Improving a minibinder against an Avibacterium YbjN domain protein

The target is a YbjN domain-containing protein from Avibacterium.

Target sequence: MIWRHKCEISYRSILGVKRKKEVVFMKIFNLFKTVCYRVAIATVILFGSYITSQSVYAETKTATVYTKFSDQEIINIAKEYYPKVELELLEKGLIRLTLDTGINIFIYNTREGGSLSFFSYRTEEDVTLTKINQWNQEKRFLKLYKDKDGNLFLQADLYVEAGITKEYLGTFIKTVAIFINYLFYI

Starting binder sequence: GEPKFFPIPVFEDENTVKVFIFDEKGNFLSSIELPRQGIGTFKAFSLDGSLYLAQFTEEKVKIWELE

A model of the two together, with the target as the first chain:
């Protein structure tokens, strides 16, 4: 399906891809033989046993920082931190997360991958603007607003480009889910 | 009643908005990427079995049809 402009601008675009850029796939790892893998595993096991026998438990935790996530990575993280949700990729960048209450949360992963947008909506809301303003004063991280047609929207944005952990993303998803559940009785 | 549609604009970048269109049942129908213009008010509607999106700017209304 294609959207066409009907009343103002003709969509004449030059799709002048005179040559396809070569898609550079990641290196195919065929250079790891079973032997190298088995040796690496054995070394890790022996090292772990040695440390434990010395009765000193120094734990250094490192967290990988991500400046973007793929759609599948977002789905995997959401499922890890909220196992009861159902997830569906509706189109590239658009993920539907369905709570066990039946409420939908939508996650848009922007084309460049540097930010995520979370949104949910309800129709036929009679919540007053005064109550909405009070909610926005009392709640953090999220905004609630009503359009001219009376539809209620909850939105959140998460800047990823500066770097976040998987744990941060997973926790943020749960936070948005909690607030959207409260939307139903505001 | 007339069927209702919910156009949800989301910021793609400084100059671009992505509009996701849903129906009353919460089904995703389609999306369109448009230049960001002013306040960016949108209305989606059906006419003769076709889905349309109106973008309201300060000076004009731009209408798109889904084919």
């Amino acid at each position: 399906m294609i959207w066409r402009h009907k009343c103002e601008i003709s969509y004449r675009s030059i799709l002048g891809v005179k040559r396809k850029k070569e898609v550079v796939f990641m290196k195919i790892f065929n250079l790891f033989k079973t032997v190298c893998y088995r040796v690496a595993i054995a070394t890790v096991i022996l090292f772990g046993s040695y440390i434990t026998s010395q009765s000193v438990y120094a734990e250094t935790k490192t967290a990988t920082v991500y400046t973007k996530f793929s759609d599948q990575e977002i789905i995997n993280i959401a499922k890890e931190y909220y196992p009861k949700v159902e997830l569906e990729l509706l189109e590239k960048g658009l993920i539907r997360l369905t709570l066990d209450t039946g409420i939908n949360i939508f996650i848009y992963n922007t084309r460049e991958g540097g930010s995520l947008s979370f949104f949910s909506y309800r129709t036929e809301e009679d919540v007053t603007l005064t109550k909405i303003n009070q909610w926005n004063q009392e709640k953090r991280f999220l905004k609630l607003y009503k359009d001219k047609d009376g539809n209620l929207f909850l939105q959140a944005d998460l800047y990823v480009e500066a770097g976040i952990t998987k744990e941060y993303l997973g926790t943020f998803i749960k936070t948005v889910a909690i607030f959207i559940n409260y939307l139903f009785y505001i | 009643g007339e069927p209702k549609f919910f156009p949800i604009p989301v910021f793609e970048d400084e100059n671009t908005v992505k509009v996701f269109i849903f129906d009353e049942k919460g089904n995703f129908l389609s999306s369109i990427e448009l230049p960001r213009q002013g306040i960016g008010t949108f209305k989606a509607f059906s006419l003769d079995g076709s889905l349309y999106l109106a973008q309201f700017t300060e000076e004009k209304v731009k209408i798109w049809e889904l084919e």

All structures and effects described here are computed by a structure prediction model, not measured, and real binding may differ.

Trial 1 makes Val10Leu/Phe20Leu in the starting binder, which is the parent until a variant improves on it. Both old side chains lie against target Tyr108 and Phe119, and Phe20 also reaches target Leu94. Relative to the parent, the pair makes a poorer predicted binder. The model cannot place the variant with confidence. This hydrophobic patch may be sensitive to shape, though either change could be responsible.

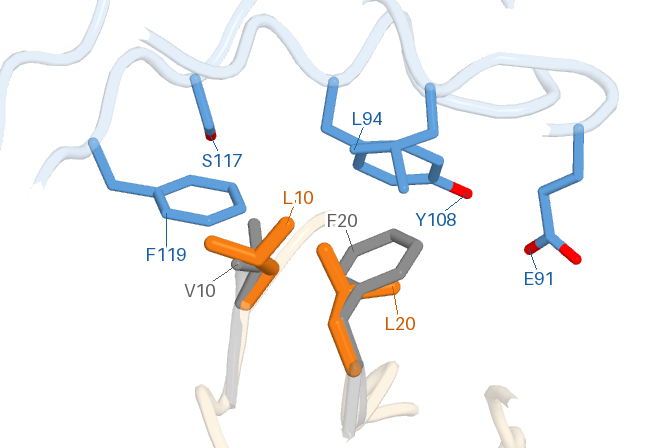
Val10Leu/Phe20Leu laid onto the parent's pose near target Leu94, Tyr108 and Phe119, with old side chains gray, new ones orange and target residues blue. These views use one predicted model apiece and draw its polar contacts as dashes; the text follows the consensus of the predictions, so the two can differ.

Trial 2 is Phe22Trp/Leu53Tyr/Glu65Asp. Binder Phe22 sits among target Phe106, Phe119 and Tyr121, Leu53 touches target Trp3, and Glu65 forms a salt bridge with target Lys6. The combination is a large predicted loss for binding, and no reliable pose emerges. The bulkier rings may crowd surfaces that already fit, but the changes cannot be judged separately.

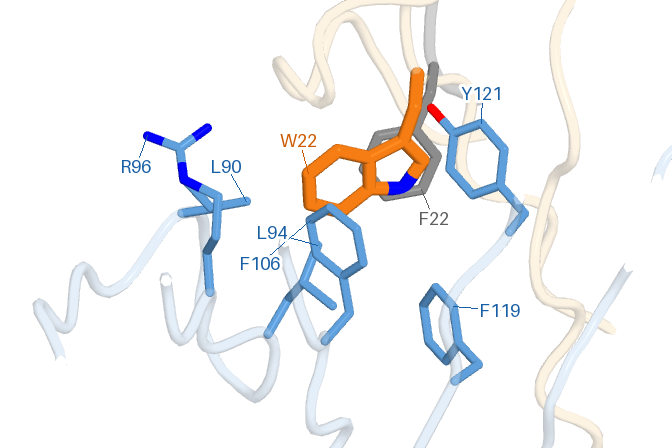
Phe22Trp laid onto the parent's pose near target Phe106, Phe119 and Tyr121.

Trial 3 reverses a charge with Glu65Lys. Besides its salt bridge to target Lys6, Glu65, on the binder's C-terminal strand, pairs its backbone with target Arg4. In this model, the change appears to leave the binder better at binding the target. Lys65 keeps the backbone pairing and still lies against Lys6, whose salt bridge passes to binder Glu67. That handover may explain why the reversal is tolerated, though not why it helps. This variant becomes the parent.

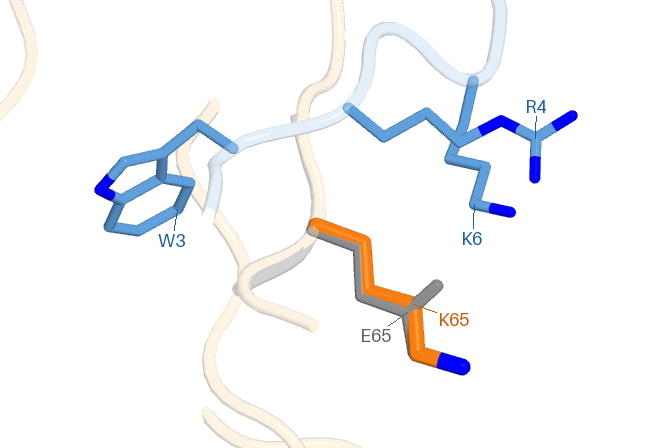
Glu65Lys with target Trp3, Arg4 and Lys6, the old binder laid onto the new pose.

Trial 4 is Phe20Val/Glu33Ala/Leu51Ile. Binder Phe20 covers the patch around target Tyr108, Glu33 forms a salt bridge with target Arg111, and Leu51 contacts target Trp3. The change is predicted to hurt binding badly, and the placement becomes uncertain. Removing both an aromatic ring and a charge pair is a plausible cause, with the share of each unknown.

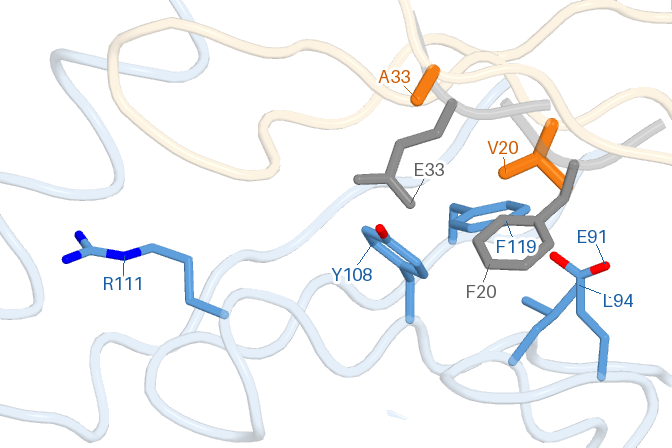
Phe20Val/Glu33Ala with target Leu94, Tyr108, Arg111 and Phe119.

Trial 5 is Ser30Arg/Phe56Met. Binder Ser30 hydrogen-bonds to target Trp3, and Phe56 leans on target Phe25. Set against the parent, the variant is predicted to be an equivalent binder. Neither new side chain holds a steady contact. The pose moves, and binder Ile21, Ser31 and Ile32 lose contacts with Trp3, perhaps offset by a new salt bridge from binder Lys4 to target Glu124. The parent stays.

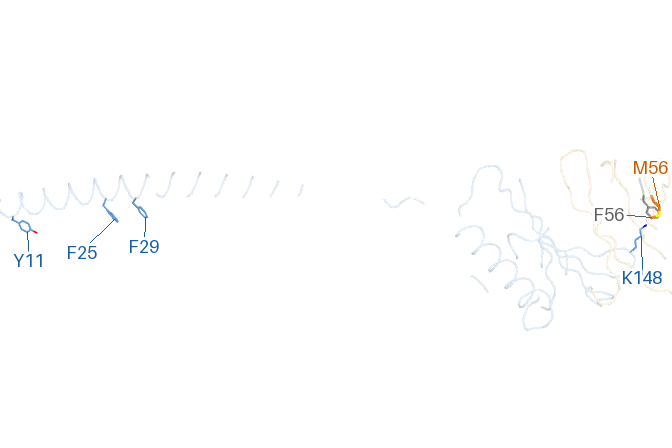
Phe56Met with target Tyr11, Phe25, Phe29 and Lys148.

Trial 6 is Ile8Leu/Pro9Phe/Ile39Tyr. Binder Ile8 rests on target Phe119, Tyr121 and Phe153, Pro9 grazes target Gln155, and Ile39, in a loop, meets target Phe25 and Met26. The prediction is that the set strongly reduces affinity. Without a trustworthy pose, there are no new contacts to explain why.

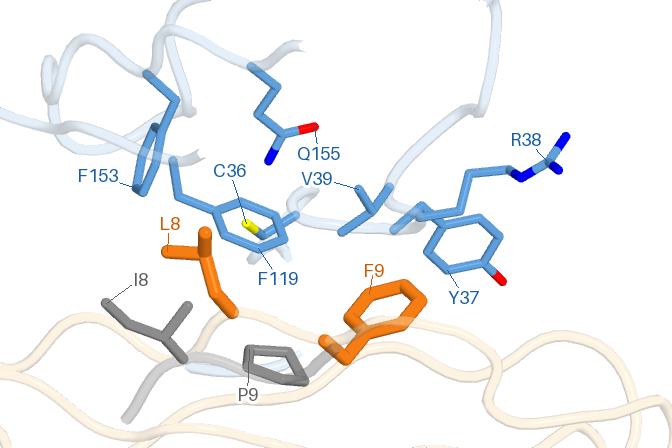
Ile8Leu/Pro9Phe with target residues including Phe119, Phe153 and Gln155.

Trial 7 shortens a loop side chain with Glu58Asp. The glutamate only brushes target Tyr11. Relative to the parent, the change makes an equivalent predicted binder. Aspartate keeps the charge and the faint contact, so probably little is at stake here, and the change is not kept.

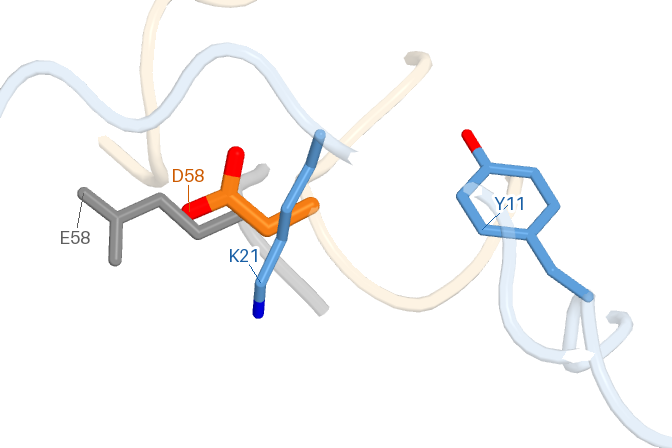
Glu58Asp with target Tyr11 and Lys21.

Trial 8 is Phe56Leu/Trp64Ser. Binder Phe56 contacts target Phe25, while Trp64 lies along target Trp3, Arg4 and His5. The pair is computed to be binding-neutral. Leu56 has no steady partner, Ser64 only skims the target, and binder Thr57 and Lys60 lose backbone hydrogen bonds to target Tyr11. Neither ring seems essential, perhaps because the C-terminal strand holds largely through its backbone. The parent is unchanged.

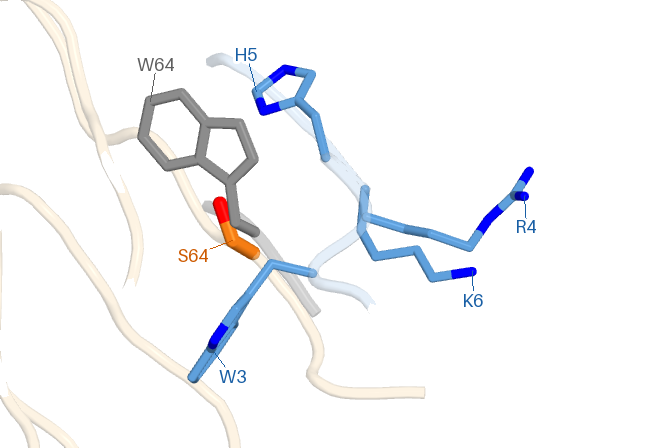
Trp64Ser with target Trp3, Arg4, His5 and Lys6.

Trial 9 reverses charges with Glu12Arg/Lys62Glu. Binder Glu12 hydrogen-bonds to target Tyr108 and the backbone of target Arg111, and Lys62 lies against target Glu8. In this model, the pair appears to leave the binder far worse at binding, with no dependable pose. Each change would put a charge near a like one, Arg12 by Arg111 and Glu62 by Glu8, so repulsion at either site is a reasonable guess.

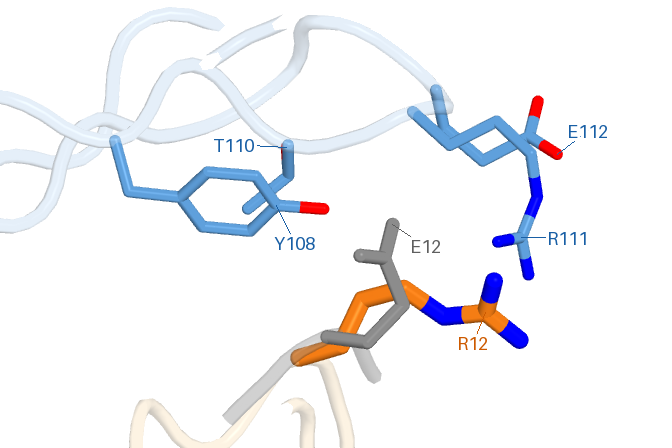
Glu12Arg laid onto the parent's pose near target Tyr108, Thr110, Arg111 and Glu112.

Trial 10 is Phe22Thr/Ile39Phe/Leu66Val. Binder Phe22 occupies the target's aromatic cluster, Ile39 touches target Phe25 and Met26, and Leu66 covers target Met1, Ile2 and Trp3. The change is expected to hurt binding. In an altered pose, Thr22 still touches target Phe106 and hydrogen-bonds to target Tyr121 but misses target Phe119, while Phe39 and Val66 make no lasting contact. Lost hydrophobic coverage across these sites is the likely cost.

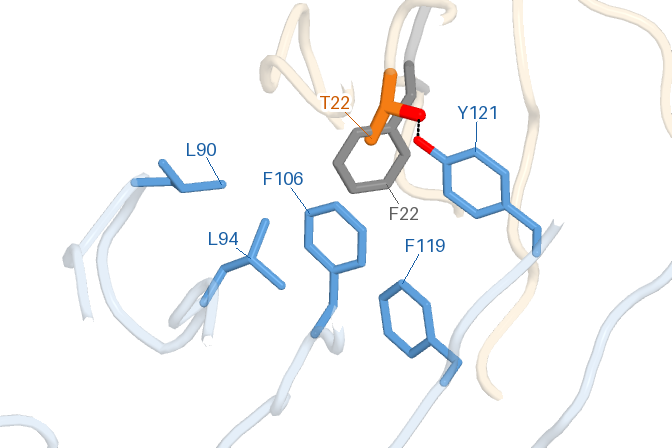
Phe22Thr with target Phe106, Phe119 and Tyr121.

Trial 11 is Phe11Tyr/Gly26His/Phe28Leu. Binder Phe11 grazes target Thr110. In a binder loop, Gly26 just reaches target Arg96 and Tyr121, and Phe28 rests on target Leu90, Glu91 and Leu94. Set against the parent, the variant is a stronger predicted binder. Tyr11 and Leu28 keep the old contacts. His26 nestles against target Asn104, Phe106 and Tyr121, hydrogen-bonds to Asn104 and the Tyr121 backbone, and bonds to Arg96 through its own backbone. A polar ring suits this partly polar, partly aromatic spot and may explain the gain, although it is not tested alone. All three changes enter the parent.

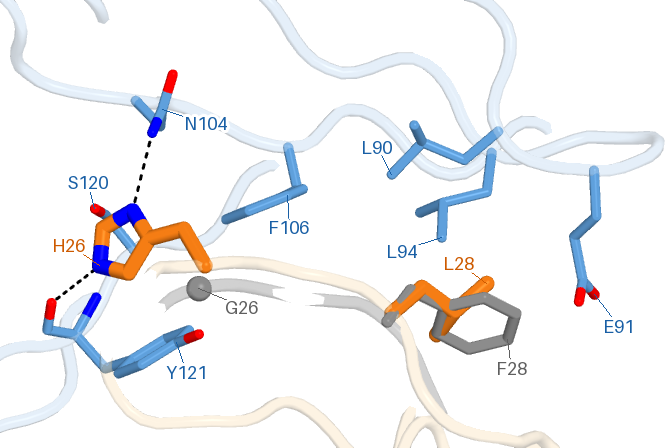
Gly26His/Phe28Leu with target Leu90, Glu91, Leu94, Asn104, Phe106 and Tyr121.

Trial 12 is Leu34Lys/Val61Thr/Lys62Gln. Binder Leu34 and Val61 have no steady target contact, and Lys62 now only brushes target His5 and Cys7. The set is predicted to be affinity-neutral. The pose shifts, but none of the new residues engages the target, which probably explains the indifference. The parent stays.

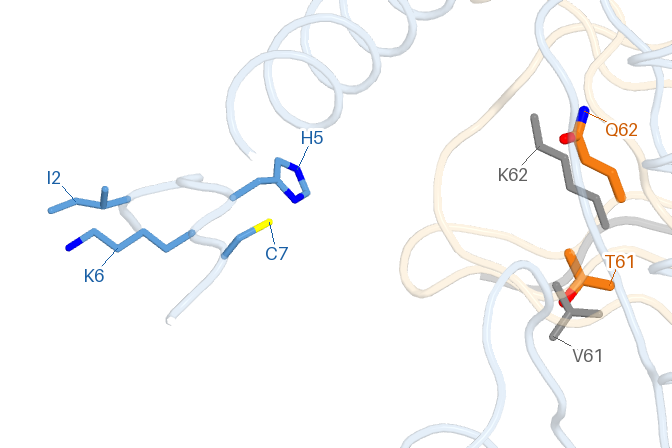
Val61Thr/Lys62Gln with target Ile2, His5, Lys6 and Cys7.

Trial 13 applies Glu58Asp to the present parent, where Glu58 has no consistent target partner. The change makes an equivalent binder in the prediction. Although the pose moves, Asp58 finds no partner either, so its length seems unimportant. It is not carried forward.

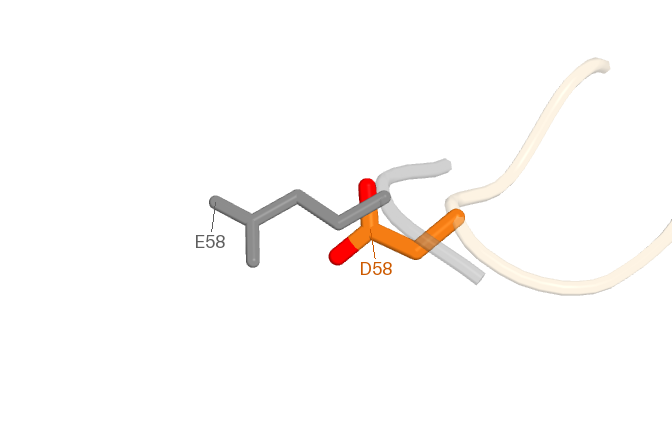
Glu58Asp, with no target residue close enough to be drawn.

Trial 14 is Val10Phe. The valine sits against target Tyr108, Ser117 and Phe119. The change is binding-neutral in the model. Phenylalanine touches the same residues, while binder Lys18 loses its contact with Tyr108. The site appears to accept a larger side chain without rewarding it, so simple crowding here is an unlikely explanation for trial 1. The parent keeps Val10.

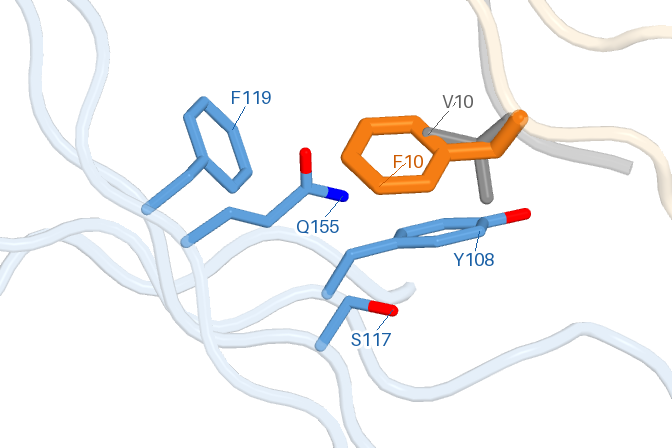
Val10Phe with target Tyr108, Ser117, Phe119 and Gln155, the old binder laid onto the new pose.

Trial 15 is Pro9Lys/Val61Leu. Binder Pro9 makes only glancing contact with target Gln155, and Val61 has no steady partner. In this model, the pair appears to leave the binder better at binding the target. Lys9 lies across target Phe119 and Phe153 and hydrogen-bonds to target Tyr145 and Gln155, a good use of lysine's greasy stem and polar tip. Leu61 pairs its backbone with target Ile9. The pose also shifts: binder Pro7 replaces Phe6 against target Tyr121, Ile8 leaves Phe119, and binder Tyr11 reaches target Tyr108. Removing the proline may let this strand settle differently, but the two changes share the credit. Both join the parent.

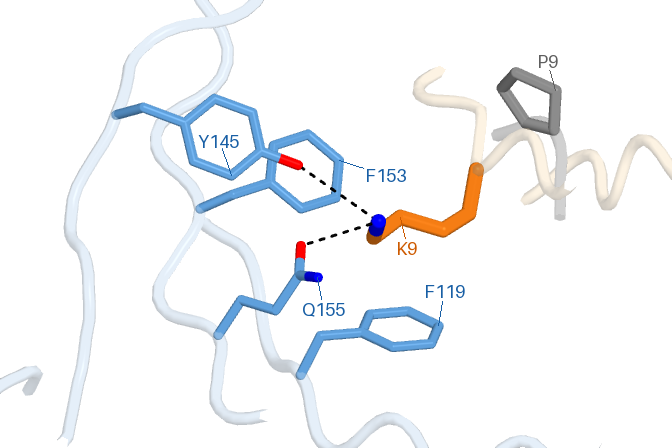
Pro9Lys with target Phe119, Tyr145, Phe153 and Gln155, the old binder laid onto the new pose.

Trial 16 is Phe20Leu alone. The ring now contacts target Glu91, Leu94 and Tyr108. The change is predicted to hurt binding. Leu20 trades those contacts for target Phe119, and binder Thr16 loses its hydrogen bond to target Arg111. A smaller aliphatic side chain apparently cannot cover the same patch, which also fits the losses in trials 1 and 4.

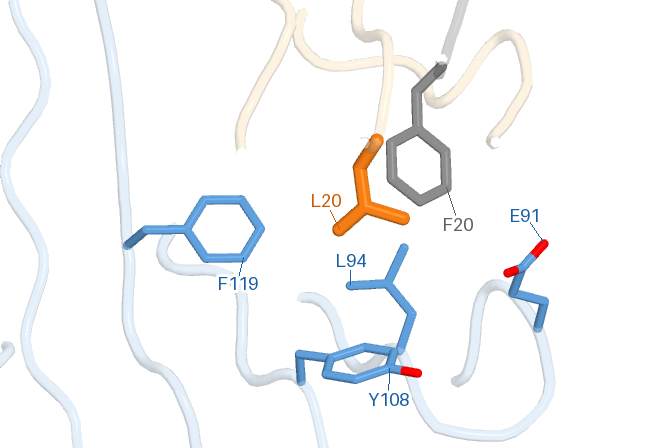
Phe20Leu with target Glu91, Leu94, Tyr108 and Phe119.

The best design is the trial 15 variant, carrying Pro9Lys/Phe11Tyr/Gly26His/Phe28Leu/Val61Leu/Glu65Lys. It is predicted to bind far better than the starting binder, and its interface is modelled with confidence.

Final binder sequence: GEPKFFPIKVYEDENTVKVFIFDEKHNLLSSIELPRQGIGTFKAFSLDGSLYLAQFTEEKLKIWKLE

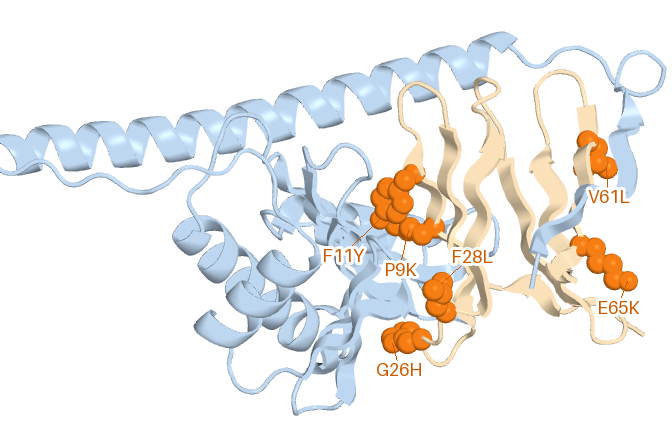
The final complex, with the target pale blue, the binder pale orange and side chains that differ from the start as orange spheres.

The predictions favor a binder that covers the target's hydrophobic sheet face, from Leu94 through Phe106, Tyr108, Phe119 and Tyr121. Phenylalanine is preferred at binder position 20, the best-supported requirement, and probably at 22, while leucine suffices at 28. Around that core they favor side chains that combine surface contact with hydrogen bonding: Lys9 toward target Tyr145 and Gln155, Tyr11 toward target Ser117, and His26 toward target Asn104, although each arrived with other changes.

They also favor keeping the backbone pairing of binder residues 61 to 67 with the target's N-terminal strand, with lysine at 65 and Glu67 facing target Arg4 and Lys6. Binder Leu51, Leu53 and Leu66 supply hydrophobic contact with target Trp3, and binder Lys18, Glu33 and Lys43 complement target Glu91, Arg111 and Asp149. The changes tried at binder positions 34, 56, 58 and 64 make little predicted difference. Shrinking Phe20 is the clearest thing to avoid, and the combined changes also caution against resizing Phe22 or placing like charges near target Arg111 and Glu8.